# Nanobody mutations against a glutaredoxin from Candidatus Marinimicrobia

A tyrosine set in a helix was the landmark of the site examined on this glutaredoxin from Candidatus Marinimicrobia. The site also took in strand, loop and other helical residues. All structures and outcomes here came from computational prediction, and none was confirmed by experiment.

Target sequence: MKEGLKREQNTKIDVKLFVTNLCPQCVIAIDRIDRIARNNKQIDVEIVNVSNGSAGAQQFEKLTDTPYFLIQEKYVVPGTSSENYILNALKTAGAIV

Starting nanobody sequence: QVQLQESGGGLVQAGGSLRLSCAASGITISRTSMAWYRQTPGKQRERIAIITPDGIIRYVDSVKGRFTISRDDAKNTMYLQMNSLIPEDTAVYYCNLLEEEDDIGILFWGRGTQVTVSS

This is the structural model for those sequences.
Amino acid sequence: MKEGLKREQNTKIDVKLFVTNLCPQCVIAIDRIDRIARNNKQIDVEIVNVSNGSAGAQQFEKLTDTPYFLIQEKYVVPGTSSENYILNALKTAGAIV
Amino acid sequence: QVQLQESGGGLVQAGGSLRLSCAASGITISRTSMAWYRQTPGKQRERIAIITPDGIIRYVDSVKGRFTISRDDAKNTMYLQMNSLIPEDTAVYYCNLLEEEDDIGILFWGRGTQVTVSS
């Protein structure tokens, strides 16, 4: 999707939230990103549980300590971050918030 | 700027070996998490090996025992030794690096190197 001479189009922002079982901070992170996504339809959220044996959720799949967000396959933000910090990271990734 | 350059790919017969290199510039790798990925046409990239800043190493089951990840901090280079290669290992191999010391972590990707395993 590109065109420098056309009107800028809305771009979906892919967010993955990586979590584990038995993780109180993960529950908080899920609630925060769900709230953000309800208020901004540009944001697509996938929850990836790395404790499960499903294809993208193997323990091997985590990049860093859970919970964390991976935004646009590029930006990594701690899941314990404040809502404002998450919103700023989403702006950096191109979200209009 | 941070750049990653893979090398060492090529054509090899089944049962053979290759050693991939991922040379980093613009960042010192000793405090980073680094990984090898591979991708076949039509599929998502698959992470196959990781080395953490603390030196913890993990592999996906399909390569465990055949592939070895390592890091040479003095050369600022990560390696993937691939032994007992099979045709299913044919893919483009990418390295990446996660820089976690900033306000927002950033993933950097290499350009990839082709590995082709013939039967």

Residues were numbered sequentially along each chain, without an antibody numbering scheme. Each mutant was made from the running best and compared with it. That was initially the starting nanobody, which the prediction could not place reliably on the target.

## Y to E at position 59, I to Y at position 106

This mutant, with an acid in CDR2 and an aromatic ring in CDR3, ranked worse than the start. Neither design had a dependable pose, so contacts could not explain the difference.

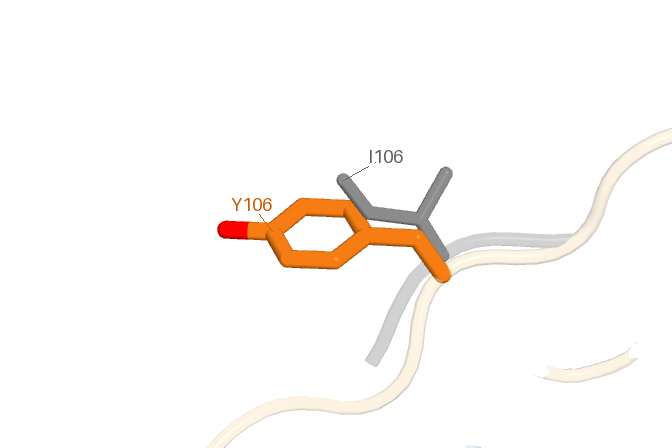
I to Y at position 106, with the old binder overlaid on the new pose and no target residue near enough to draw; close-ups show old side chains in gray, new ones in orange and target residues in blue. Throughout, dashed lines are the polar contacts of just the one model drawn; only those that persist from model to model count as bonds in the text.

## D to E at position 103

Lengthening this CDR3 acid by one carbon was predicted to be neutral. E103 lay against the target's Y85 and hydrogen-bonded to it through the binder's backbone. These contacts brought no advantage in ranking, and the start remained the running best.

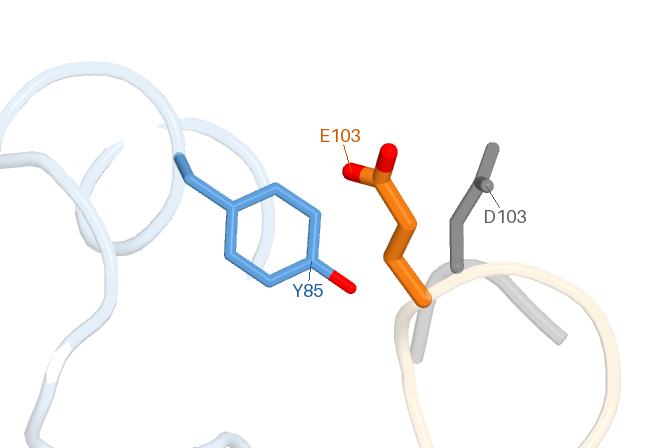
D to E at position 103, beside the target's Y85.

## L to W at position 107

The mutant with tryptophan at this CDR3 position scored below the start and was set aside. Its placement was as uncertain as before, leaving no contacts from which to infer a cause.

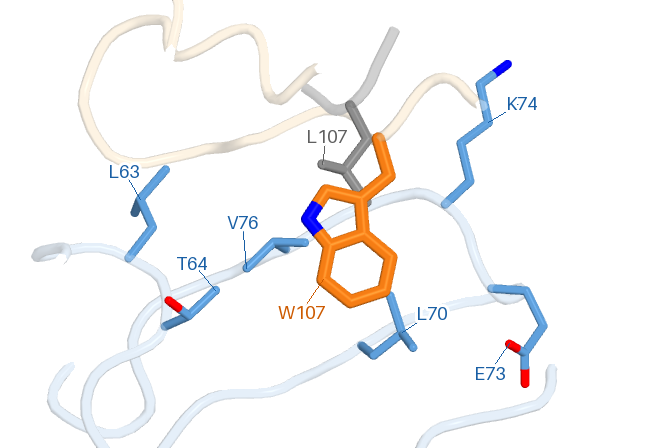
L to W at position 107, with the target's L63, T64, L70, E73, K74 and V76.

## I to M at position 104, G to I at position 105

These neighboring CDR3 mutations were predicted to strengthen binding greatly, and the mutant became the running best. A defined pose emerged, with M104 resting on the target's Y75 and V77 and its backbone hydrogen-bonded to Y85. I105 lay against the target's V76, and their backbones shared a hydrogen bond.

The binder's L107 likewise paired with the backbone of the target's K74, so CDR3 appeared to run alongside the target strand. Isoleucine favors an extended backbone far more than glycine does, and flexible methionine adapts well to nonpolar surfaces. Either could have helped, but neither mutation was tested alone.

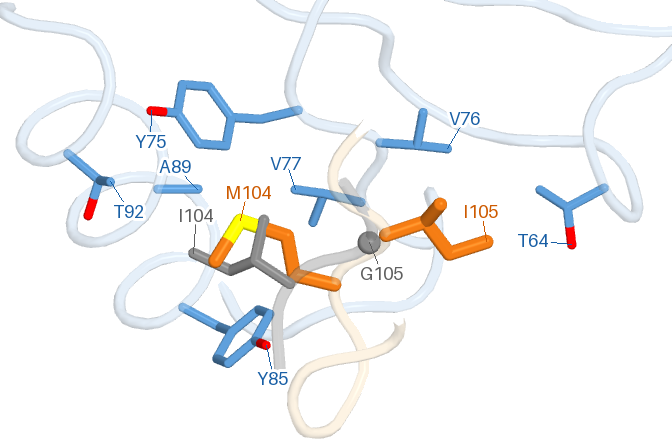
I to M at position 104 and G to I at position 105, with target residues including Y75, V76, V77 and Y85.

## D to H at position 102

Histidine at this CDR3 position was predicted to be deleterious and was not kept. D102 had only grazed the target's Y85, and H102 made no lasting contact. The binder's D103 also came off the target's P78, and L107 lost a backbone hydrogen bond to K74. The aspartate may therefore have helped mainly by shaping the loop.

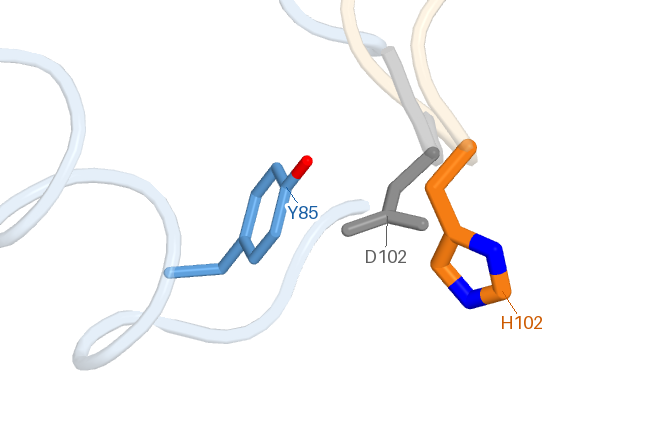
D to H at position 102, near the target's Y85.

## I to R at position 105, L to Y at position 107

With these two CDR3 mutations, the mutant ranked far worse than the running best and could no longer be placed reliably. I105 and L107 had both leaned on the target's V76 while pairing with the strand's backbone. A long charged chain and a broad ring plausibly fitted that compact nonpolar spot poorly, though their effects could not be separated here.

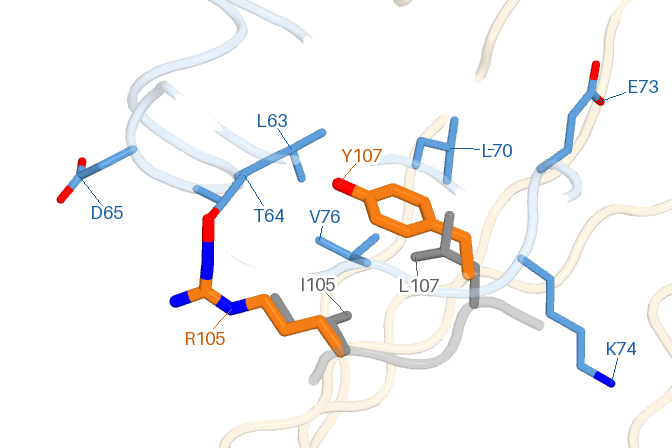
I to R at position 105 and L to Y at position 107, with target residues including L63, T64, K74 and V76.

## D to N at position 103, I to N at position 106

Two asparagines in CDR3 were predicted to destabilize the complex severely, and no credible pose remained. D103 had rested on the target's P78 and Y85, and I106 on its K74 and Y75. One mutation removed a charge, while the other put a polar amide where hydrocarbon had met the target. Either could have caused the loss.

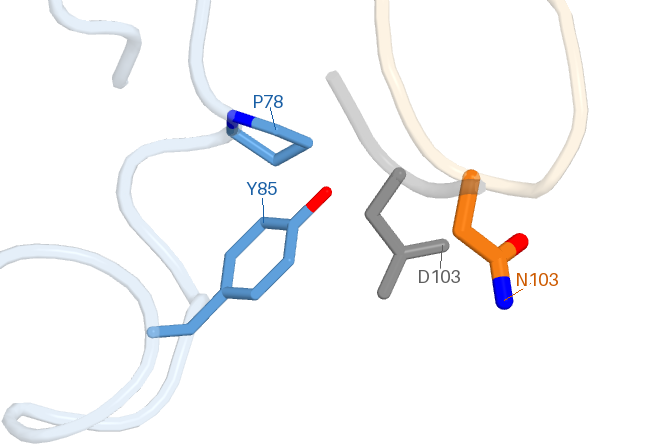
D to N at position 103, beside the target's P78 and Y85.

## R to T at position 58, I to P at position 105

This mutant, altered in CDR2 and CDR3, scored far below the running best and lost its defined pose. The binder's R58 had made no consistent contact, whereas I105 had paired with the target's V76. Proline lacks a backbone NH and fits poorly in paired strands, making it the likelier cause, although it was not tested alone.

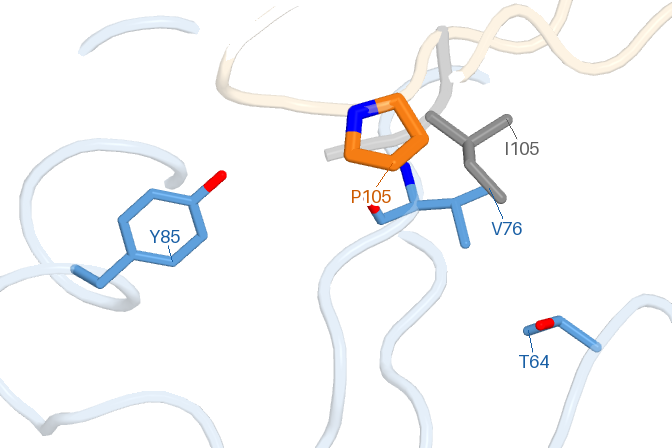
I to P at position 105, with the target's T64, V76 and Y85.

## I to D at position 105

Aspartate here was predicted to weaken binding. D105 kept the backbone hydrogen bond with the target's V76 but lost the side-chain packing, suggesting that this position needed a nonpolar group as well as backbone pairing.

The pose shifted, bringing the binder's R47 and R58 onto the target's F60, and L98 onto V76. In exchange, the binder's Q44 left the target's Q59, D103 left P78, and L107 lost a hydrogen bond to K74. The running best stood.

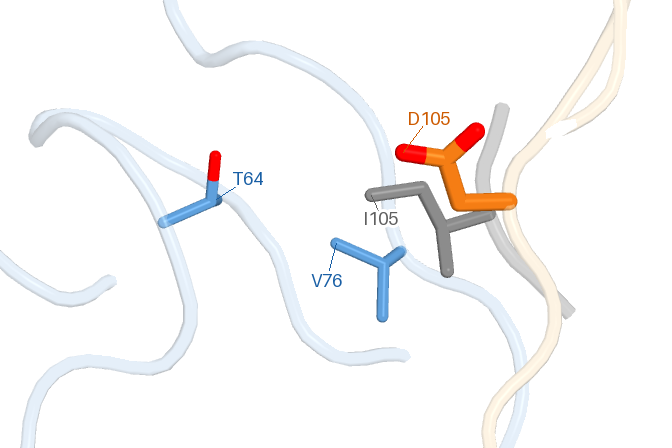
I to D at position 105, with the target's T64 and V76.

## D to T at position 102, F to K at position 108

This pair of CDR3 mutations ranked far worse, with no trustworthy pose. D102 had merely brushed the target's Y85, and F108 its K74, so lost contacts explained little. A changed loop shape or repulsion between the new lysine and the target's K74 may have contributed.

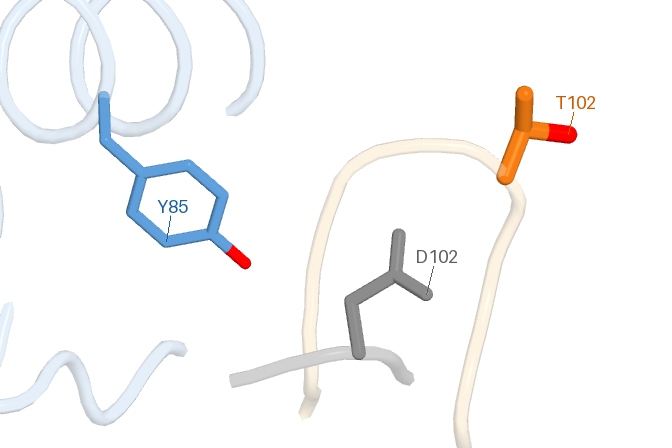
D to T at position 102, near the target's Y85, with the mutant overlaid on the earlier pose.

## L to I at position 107

The mutant carrying leucine's isomer scored above the running best and replaced it. Like L107, I107 hydrogen-bonded to the target's K74 through its backbone and lay against K74 and V76. The only other difference was that the binder's Q44 left the target's Q59, so contacts did not account for the gain. Isoleucine branches next to the backbone, which may have steadied the strand-like conformation.

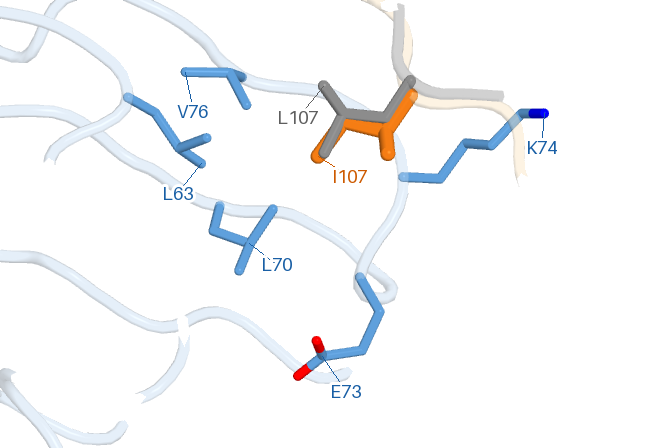
L to I at position 107, with the target's L63, L70, E73, K74 and V76.

## D to I at position 102, F to Q at position 108

Together these mutations were predicted to be deleterious, and they were dropped. I102 lost the aspartate's faint contact with the target's Y85, and Q108 only skimmed K74, against which F108 had packed. The binder's D103 again left the target's P78, and I107 lost a hydrogen bond to K74. The resemblance to the H102 mutant hinted at a structural role for D102, though Q108 could also have mattered.

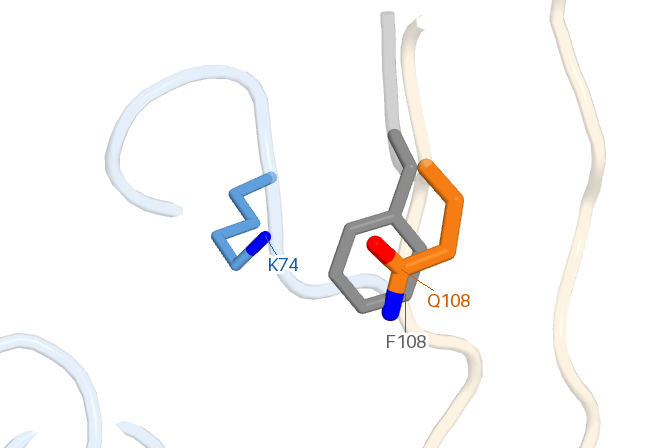
F to Q at position 108, beside the target's K74.

## D to G at position 103, I to L at position 107

Glycine at 103, combined with the return to leucine, was predicted to weaken binding sharply. G103 hardly reached the target's P78 and Y85, losing the aspartate's packing and backbone hydrogen bond. L107 stayed paired with the target's K74 but lost its other hydrogen bond there, and a new bond from the binder's W109 to the backbone of the target's E73 did not compensate. Leucine had already ranked below isoleucine, and glycine probably added to the cost by removing a side chain and loosening the loop.

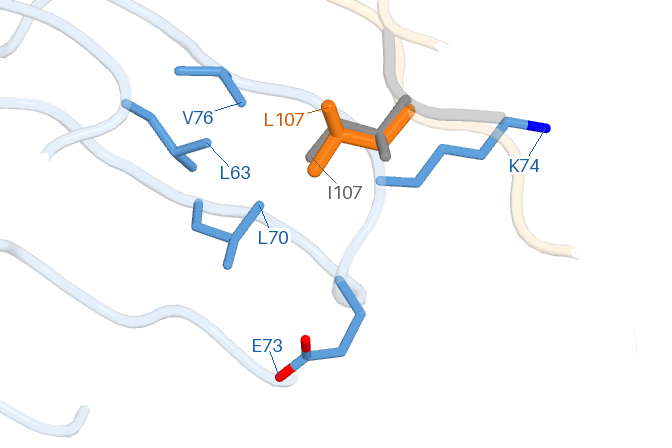
I to L at position 107, with the target's L63, L70, E73, K74 and V76.

## T to Y at position 52, E to R at position 100

These mutations, in CDR2 and CDR3, were predicted to stabilize the complex greatly, and both were carried forward. Neither old residue had held a contact, but both new ones reached a target loop. Y52 hydrogen-bonded to the backbone of the target's E61 and lay across K62 and L63, while R100 hydrogen-bonded to the backbone of L63.

Three more contacts appeared: a hydrogen bond from the binder's framework R47 to the backbone of the target's Q58, a salt bridge from D54 to the target's K62, and packing of L98 on the target's F60. Long side chains with hydrogen-bond donors seemed to suit this exposed backbone, although the credit belonged to the pair.

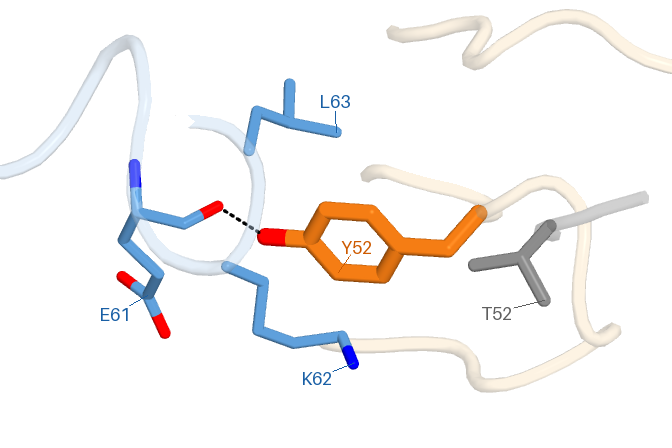
T to Y at position 52, with the target's E61, K62 and L63.

## F to L at position 108

Leucine at this CDR3 position ranked far worse, and the pose became unreliable. F108 had made only marginal contact with the target's K74, too little to explain the drop. The ring may have supported the binder's own loop, consistent with the losses in the K108 and Q108 mutants.

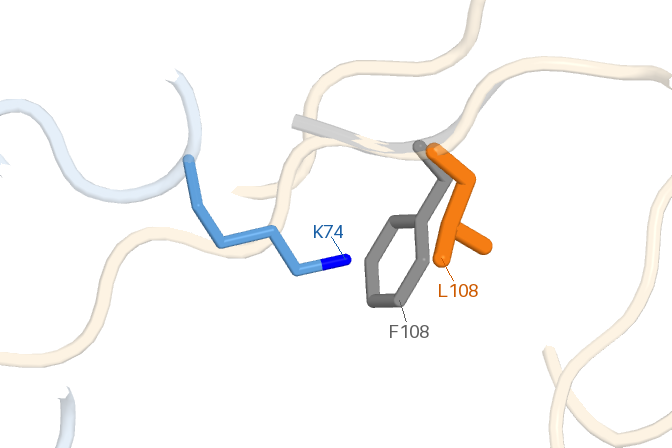
F to L at position 108, near the target's K74, with the mutant overlaid on the earlier pose.

## Y to G at position 52, R to Q at position 100

This mutant scored below the running best. Neither G52 nor Q100 held on to the target's E61 to L63 loop, and the pose shifted. The contacts of the binder's R47, D54 and L98 vanished too, suggesting that they depended on one or both of the longer side chains.

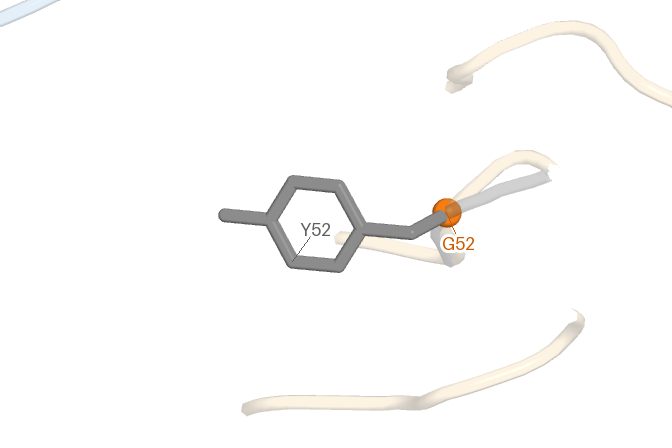
Y to G at position 52, with the old binder overlaid on the new pose and no target residue near enough to draw.

## R to T at position 100, I to R at position 107

Moving an arginine along CDR3 in this way was predicted to be strongly deleterious. T100 lost the hydrogen bond to the target's L63. R107 kept the pairing with the target's K74 and the contact with V76, and reached L63 and the E73 backbone, but gave up F60 and a hydrogen bond to K74.

In the shifted pose, the binder's Y37 met the target's E61 and Q44 met Q59, while R47 lost its bond to Q58 and Y52 left E61 and K62. The new contacts apparently could not replace the old arrangement.

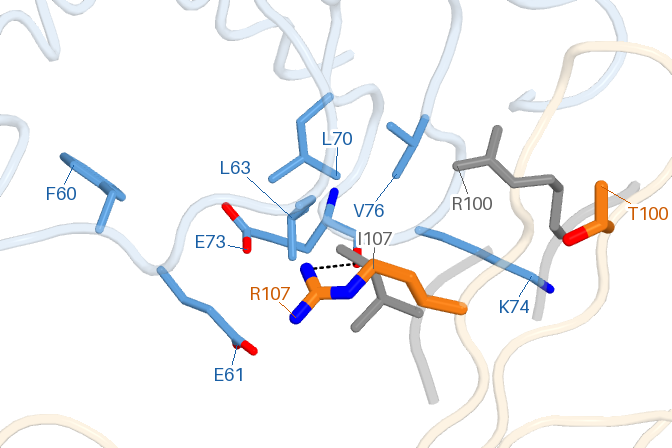
R to T at position 100 and I to R at position 107, with target residues including F60, L63, E73, K74 and V76.

## I to R at position 105

On its own, this mutation ranked far worse. R105 kept the backbone pairing with the target's V76, but its side chain abandoned L63 and V76 to lie against T64 and hydrogen-bond to it. The binder's M104 gained contact with the target's A89, yet R47 lost its bond to Q58 and Y52 left E61 and K62. As with aspartate, a charged group seemed a poor substitute for nonpolar packing here.

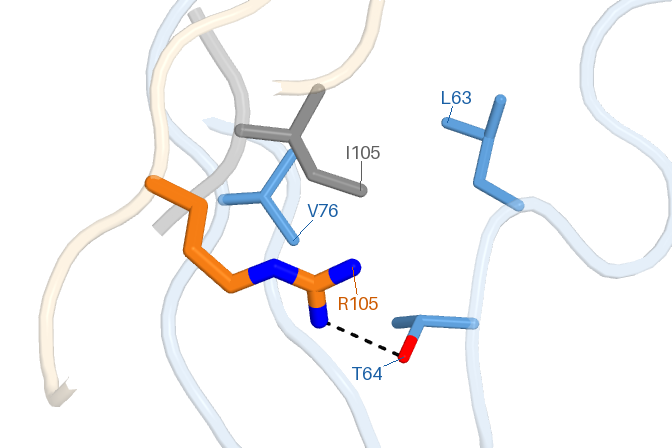
I to R at position 105, with the target's L63, T64 and V76.

## Y to M at position 52, R to Y at position 100

This combination scored far below the running best. Neither M52 nor Y100 kept a steady contact, and the binder's R47, D54 and L98 lost their hold on the target's Q58, K62 and F60. Bulk alone was evidently insufficient: methionine lacks tyrosine's hydroxyl, and tyrosine lacks arginine's charge and flexibility. Which loss mattered more remained unresolved.

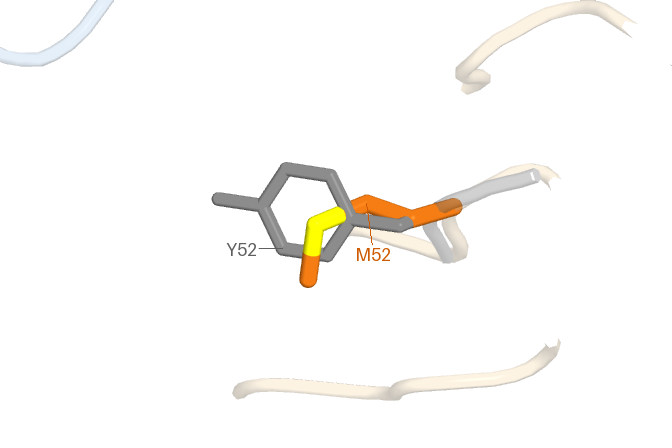
Y to M at position 52, with the old binder overlaid on the new pose and no target residue near enough to draw.

## The resulting design and the target's preferences

The best design overall carried T to Y at position 52, E to R at position 100, I to M at position 104, G to I at position 105 and L to I at position 107. It ranked far better than the start, with a confidently predicted interface.

Final nanobody sequence: QVQLQESGGGLVQAGGSLRLSCAASGITISRTSMAWYRQTPGKQRERIAIIYPDGIIRYVDSVKGRFTISRDDAKNTMYLQMNSLIPEDTAVYYCNLLEREDDMIIIFWGRGTQVTVSS

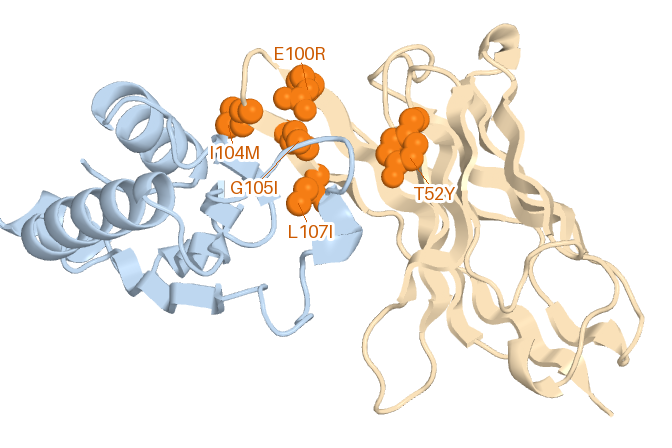
The final complex, with the target in pale blue, the binder in pale orange and side chains that differ from the start as orange spheres.

The predictions favored an extended, nonpolar CDR3 segment paired with the backbone of the target's K74 and V76. Isoleucine suited binder positions 105 and 107, together covering the target's F60, L63, K74 and V76. Between and beside them, I106 lay on the target's K74 and Y75, M104 on Y75 and V77, and D103 on P78 and Y85. Both D103 and M104 offered backbone hydrogen bonds to that helical tyrosine.

They also favored a second hold on the target's Q58 to L63 stretch, with tyrosine at binder position 52 and arginine at 100 bonding to its backbone. The binder's D54 and I56 met the target's K62, L98 covered F60, and R47 reached Q58.

The predictions argued against charged residues at binder position 105, tryptophan at 107, and replacement of D102 or F108 despite their slight contact with the target. Proline at 105, tyrosine or arginine at 107, glycine or asparagine at 103, polar residues at 106 and replacements of Y52 or R100 were also disfavored, though only in combination with other mutations.